Engineer: The target is an arthropod mitochondrial tyrosine-tRNA ligase, possibly just one domain: MSSEELEHIFKSASSASLMLNPGTSILKMAMDAGCFIDENDARRIITAGGFYVNLCRVNNPDLVLIPGAHVLPSGISVLRVGKKNYYLIKWMQ

The starting nanobody, numbered sequentially like the target: QVQLVESGGGLVQAGGSLRLSCAASGSISSILAEGWYRQAPGKQRELVATIILEISLKYADSVKGRFTISRDNAKNTVYLQMNSLKPEDTAVYYCRHLLLEDLKPTDYWGQGTQVTVSS

Structure prediction before any mutation:
Amino acid sequence: MSSEELEHIFKSASSASLMLNPGTSILKMAMDAGCFIDENDARRIITAGGFYVNLCRVNNPDLVLIPGAHVLPSGISVLRVGKKNYYLIKWMQ
Amino acid sequence: QVQLVESGGGLVQAGGSLRLSCAASGSISSILAEGWYRQAPGKQRELVATIILEISLKYADSVKGRFTISRDNAKNTVYLQMNSLKPEDTAVYYCRHLLLEDLKPTDYWGQGTQVTVSS
Repeated sequence: MSSEELEHIFKSASSASLMLNPGTSILKMAMDAGCFIDENDARRIITAGGFYVNLCRVNNPDLVLIPGAHVLPSGISVLRVGKKNYYLIKWMQ
Repeated sequence: QVQLVESGGGLVQAGGSLRLSCAASGSISSILAEGWYRQAPGKQRELVATIILEISLKYADSVKGRFTISRDNAKNTVYLQMNSLKPEDTAVYYCRHLLLEDLKPTDYWGQGTQVTVSS
């Protein structure tokens, strides 16, 4: 994927502001960001390898977020479901 | 708002090196992409190098192995180290940042710095 394609994707992606609470799981983050409507679908798709955080696949829905890995230095996370569905999180505070 | 100031351009002989700097001032947050584009006379502006999501580096095929992009977080400055320069690298080089401001991706561009590579 070219950088121009990725920039276009960022400009069309859904965005949300979220609070990073201690103990937040990958699954909770994905649901709060609007990546999935149904929790069972979310768990199935994440486990099957269809979910990415900051361009890296994460397949354990119960993994607790690690700020240094799952939150970029400038305070955002970029989530992807499948090949083309992107979601942006602005982490508050 | 954010202002981008490029520096480090100039005239250099083929085979030489230059280091471009892009200093960002103002409120820098939520970085989606940052990097360098160039435009030669009569040509379209093209990507040279970019840092995507602060973690993924991408380069134009024509500069791979010769150019290196990097960032100094303490100085809010992005660099382009240009080695083994060729006459075809002659262009105005533009710094660009894509930031997520108020949940909206916003582009910032510098005014450009001239790089001229003589044969």

Analyst: Every structure and binding change here is computed, not measured.

Engineer: If the starting design acquires L103Y, which way does binding move?

Analyst: Downward, the prediction says. In CDR3, L103 rests against target strand residues S15 and A16. Tyrosine trades A16 for a hydrogen bond to S17, while binder S30 loses its backbone-to-backbone bond with target S74. The new bond apparently doesn't repay the rearrangement.

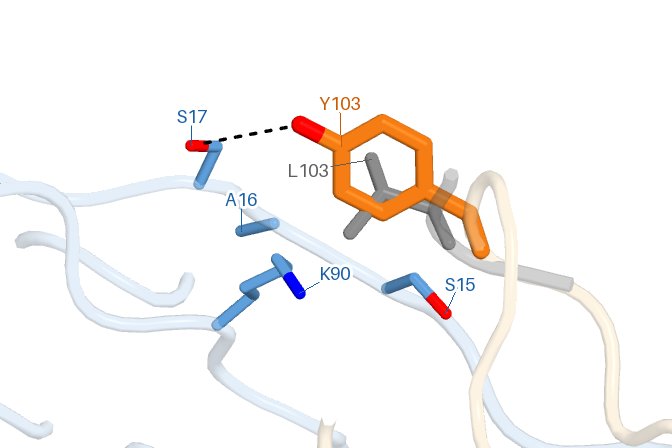
L103Y near target S15, A16 and S17, with the old side chain gray, the new one orange and target residues blue. Only one of the repeated predictions is pictured each time, with dashes for its possible hydrogen bonds; some don't hold up in repeat predictions, and the text doesn't count them.

Engineer: Would you expect L53Y+K58L to loosen the hold?

Analyst: Yes, it is predicted to loosen. In CDR2, L53 nestles among target F10, L55, L72 and V78, whereas tyrosine keeps only V78. Position 58 touches target S3 either way. The ring may fit this hydrophobic patch poorly, though the mutations aren't separated.

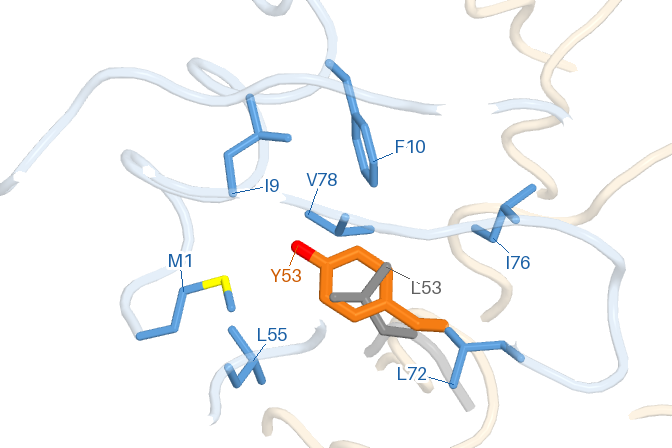
L53Y with target F10, L55, L72 and V78.

Engineer: Is the L53N+E54D variant a stronger binder?

Analyst: No, it's predicted to be far weaker, and can't be placed reliably. Asparagine brings a polar group to that hydrophobic patch, while aspartate shortens binder E54, which hydrogen-bonds to target loop residue S74. Either could be costly.

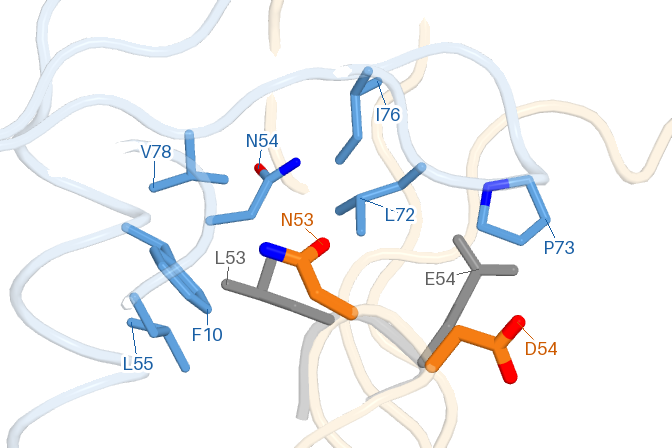
L53N+E54D laid onto the earlier design's pose, near target F10, L55, L72 and P73.

Engineer: Does binding rise after I31H+I55S?

Analyst: No, computed binding falls. In CDR1, I31 lies against target S74 and bonds to it through the backbone; histidine only grazes it. In CDR2, serine gives up I55's contact with target L72. Both changes loosen contact with the same target loop.

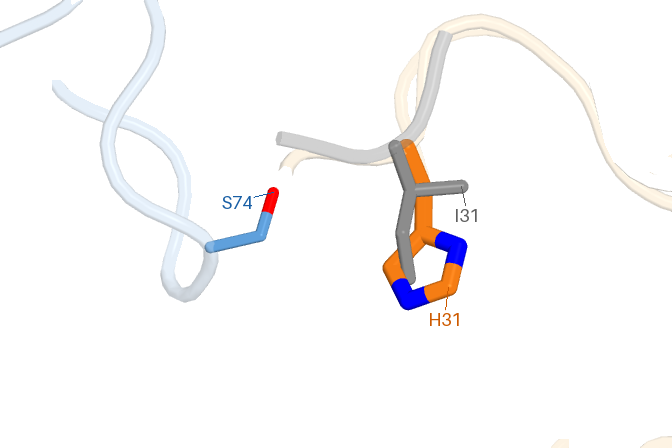
I31H beside target S74.

Engineer: Suppose the current lead takes E54K+D107Y. Where does binding go?

Analyst: Down in the prediction, and the binding geometry becomes uncertain. Lysine reverses the charge at E54, the partner of target S74, and tyrosine removes the acid that CDR3's D107 pairs with target K11. I can't apportion the loss.

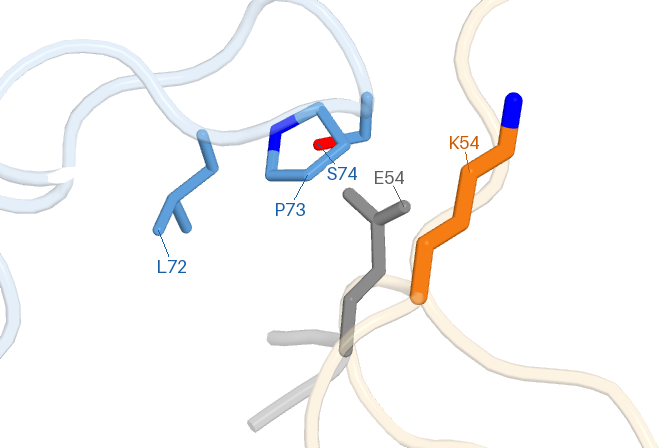
E54K near target L72, P73 and S74.

Engineer: Should R96Y loosen the grip?

Analyst: No, the modelled grip is about the same. In CDR3, R96 forms a salt bridge with target helix residue E7 but sits near the like charge of K11. Tyrosine still leans on E7, and losing the repulsion may offset losing the bridge. The lead keeps arginine.

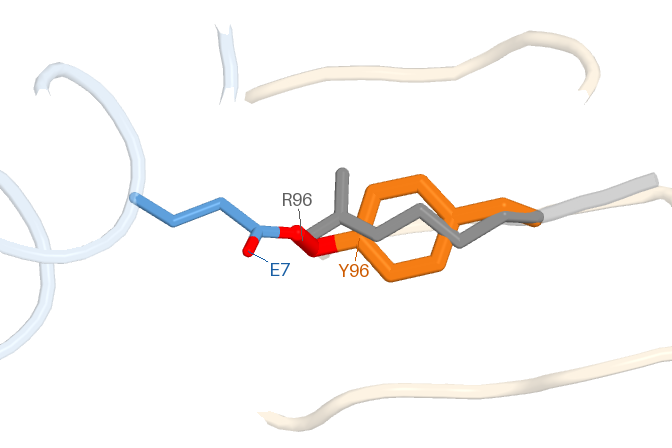
R96Y beside target E7.

Engineer: Does E54F+L100T make a stronger binder?

Analyst: No, a weaker one is predicted. Phenylalanine keeps target P73 but cannot make E54's hydrogen bonds to S74. In CDR3, the smaller threonine loses L100's contact with target L88. The binder shifts, and its S30 and I31 lose hydrogen bonds too.

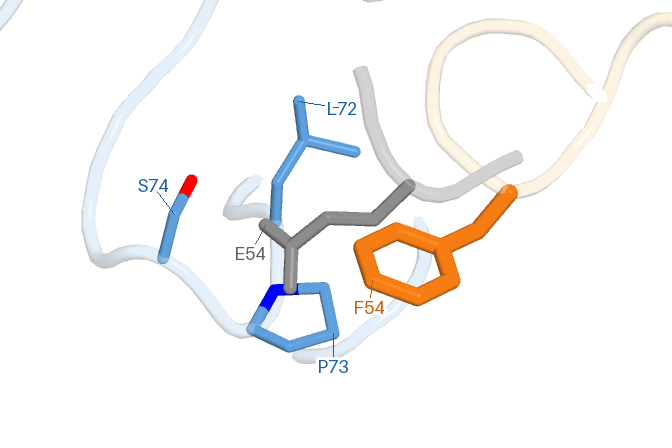
E54F near target L72, P73 and S74.

Engineer: Tell me whether binding rises with S30T+S56Q.

Analyst: No, it's predicted to fall. In CDR1, threonine keeps S30's hydrogen bond to target K90, but the backbone bonds from binder positions 30 and 31 to target S74 disappear. In CDR2, glutamine only skims the target, as serine does. Threonine's extra methyl may unsettle CDR1, though it isn't tested alone.

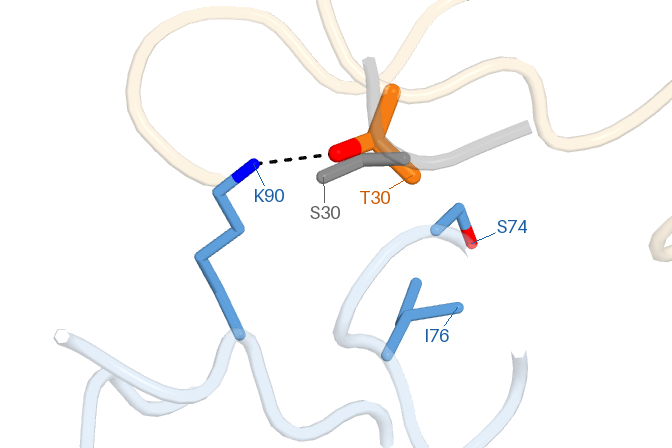
S30T among target S74, I76 and K90.

Engineer: If the current lead acquires A33M, which way does binding move?

Analyst: Upward, by the prediction. CDR1's A33 has no lasting contact, while methionine reaches S3, E7 and F10 along the target helix. Its long, flexible side chain probably fills vacant space. This becomes the current lead.

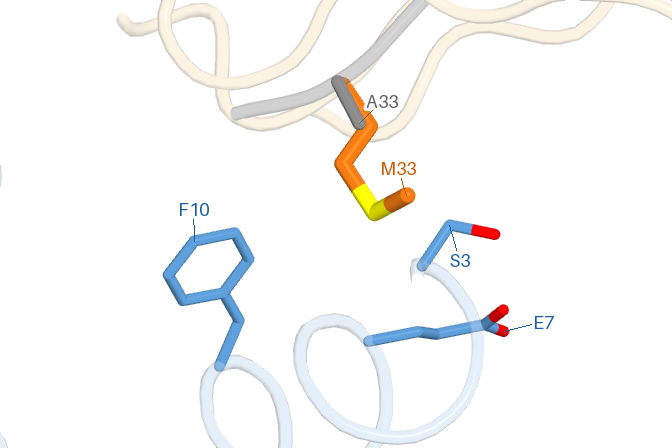
A33M with target S3, E7 and F10.

Engineer: Would you expect L53E+L103Y to loosen the hold?

Analyst: Yes, the predicted hold is far looser, with no trustworthy placement. Glutamate would put a charge into the target's hydrophobic patch around F10, where burying it is expensive. L103Y is already unfavorable alone in the starting design, so both may contribute.

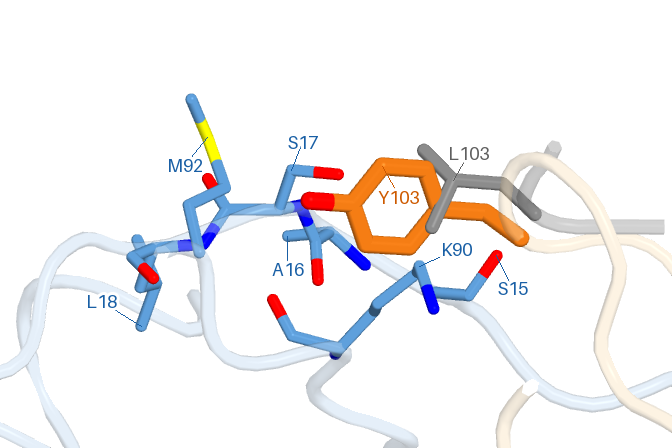
L103Y laid onto the earlier design's pose, near target S15, A16 and S17.

Engineer: Is L32P+E54L stronger?

Analyst: No, it's computed to be far weaker, and its position is unresolved. CDR1's L32 touches target F10, I76 and L88; proline shortens that reach and constrains the backbone. Leucine at 54 cannot replace glutamate's hydrogen bonds to target S74.

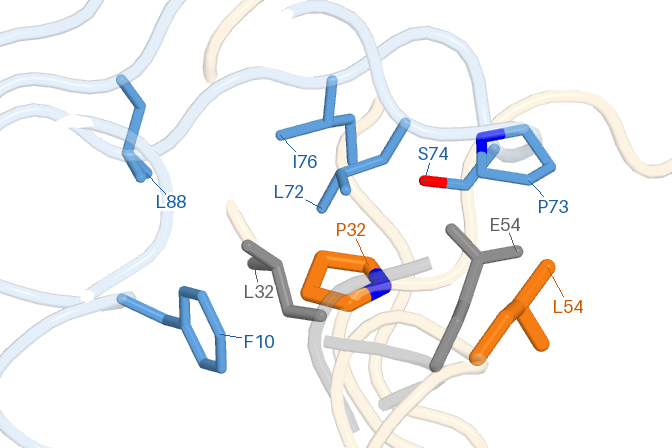
L32P+E54L with target F10, S74, I76 and L88.

Engineer: Does binding rise after S56L+T106V?

Analyst: Yes, predicted binding rises, and both mutations join the lead. Leucine brushes target L6 and L55, where serine has no stable contact, perhaps extending the hydrophobic surface. CDR3 position 106 stays clear of the target either way. These faint contacts don't fully explain the gain.

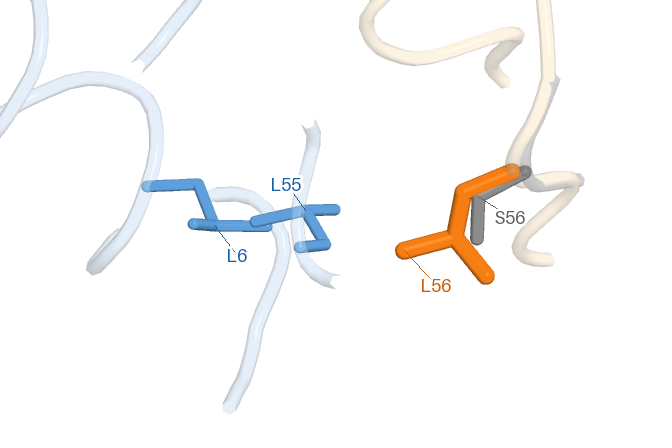
S56L near target L6 and L55.

Engineer: With I55V+R96N added, where does binding go?

Analyst: Sharply downward, in the prediction. Valine loses I55's light touch on target N54 and L72, and asparagine loses R96's contact with target E7 altogether. Since tyrosine is tolerated at 96 in the starting design, reach may matter more than charge, though valine could share the blame.

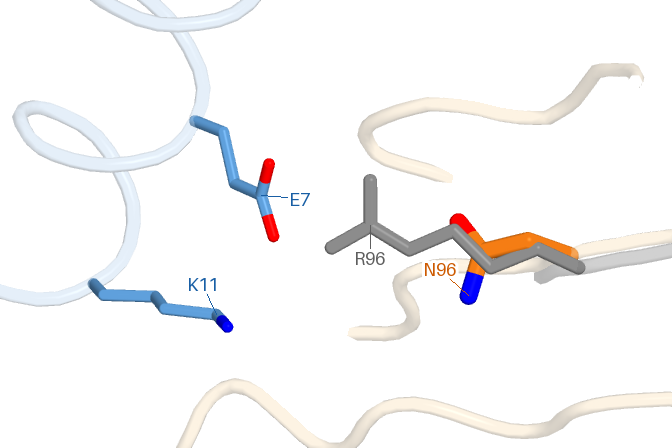
R96N near target E7 and K11.

Engineer: Should L53I+K58I loosen the grip?

Analyst: No, the modelled grip tightens, making this the current lead. I53 keeps target F10, L55, L72 and V78 and adds N54. I58 retains target S3 but gives up S2 and lysine's hydrogen bond to M1. Isoleucine's branching may suit the patch, but neither mutation can claim the gain alone.

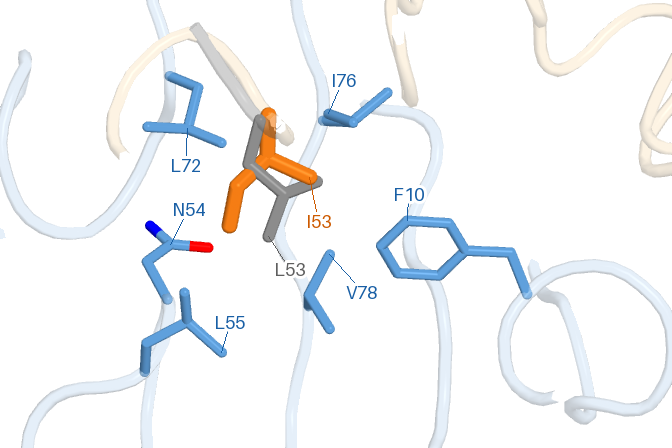
L53I among target F10, N54, L55, L72 and V78.

Engineer: Is the I52F+R96L variant a stronger binder?

Analyst: No, it's predicted to be weaker. In CDR2, I52 meets target L6 and F10, and phenylalanine adds I9 and L55. However, binder positions 96 and 33 both lose target E7, and I53 loses target L72. Either the ring's bulk or leucine's shorter reach could outweigh the additions.

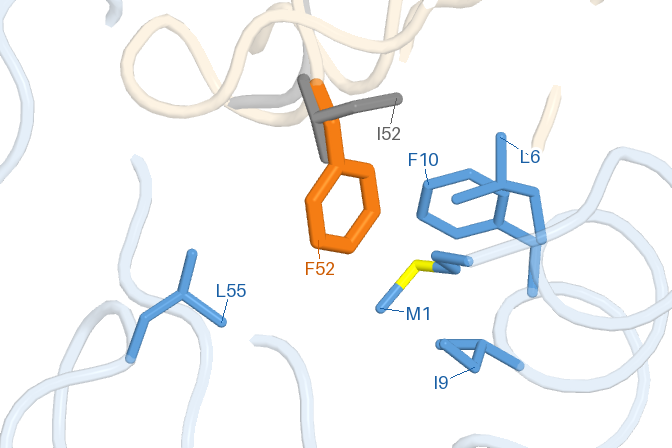
I52F with target L6, I9, F10 and L55.

Engineer: Tell me whether M33V raises binding.

Analyst: No, computed binding falls, so methionine stays. Valine still touches target E7 and F10, and framework Y37 even gains a hydrogen bond to that glutamate. The contacts don't explain the drop; perhaps valine fills the space less completely.

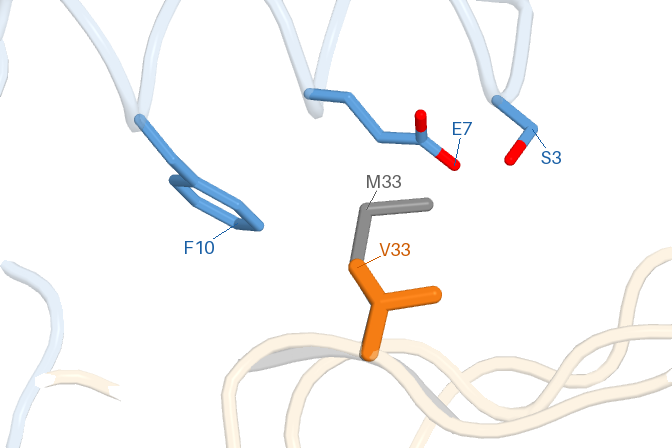
M33V with target S3, E7 and F10.

Engineer: If the current lead acquires R96K, which way does binding move?

Analyst: It's predicted to stay about flat. Lysine preserves both the salt bridge to target E7 and the unfavorable closeness to K11, so the electrostatics look similar. Arginine stays.

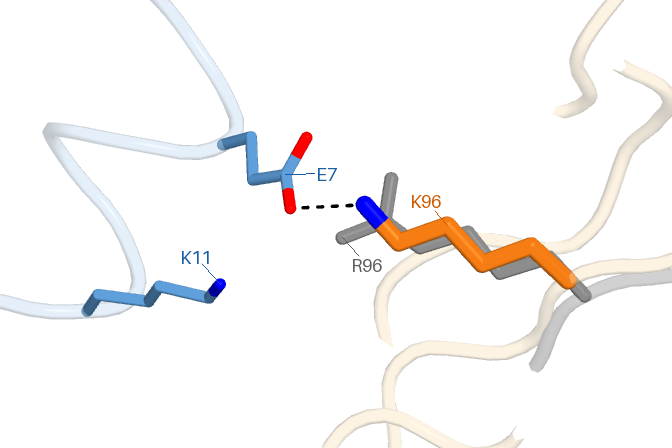
R96K near target E7 and K11.

Engineer: Which design is best overall?

Analyst: The one carrying A33M+L53I+S56L+K58I+T106V, with a confidently modelled interface and far better predicted binding than the start: QVQLVESGGGLVQAGGSLRLSCAASGSISSILMEGWYRQAPGKQRELVATIIIEILLIYADSVKGRFTISRDNAKNTVYLQMNSLKPEDTAVYYCRHLLLEDLKPVDYWGQGTQVTVSS

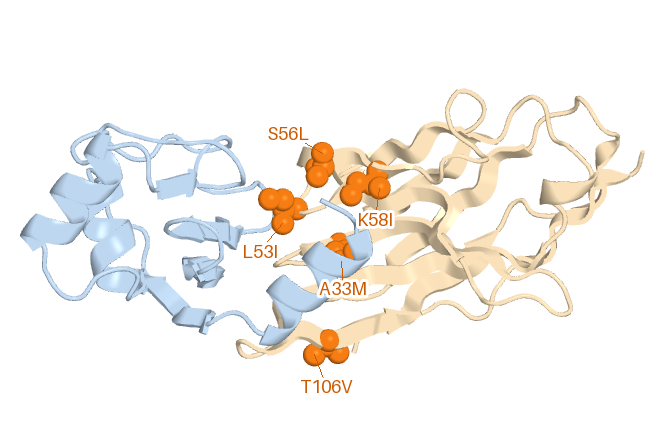
The final complex, target pale blue and binder pale orange, with side chains that differ from the start as orange spheres.

Engineer: What does this target want from a binder?

Analyst: The predictions favor aliphatic side chains over the target's hydrophobic surface. Binder L32, M33, I52, I53 and L98 surround target F10, with I53 also reaching L55, L72 and V78, and L56 alongside. Methionine at 33 has the clearest support, beating both alanine and valine as a single change.

Around that core, they favor keeping the hydrogen bonds from binder S30, I31 and E54 to target S74, an acid at 107 for target K11, and leucines at 100 and 103 against the target's strands. Position 96 seems to need enough length to reach target E7, as arginine, lysine and tyrosine have.

They disfavor tyrosine at 103 and, less certainly because these steps pair mutations, polar, charged or aromatic residues at 53, replacing E54, proline at 32, and shorter side chains at 55 or 96.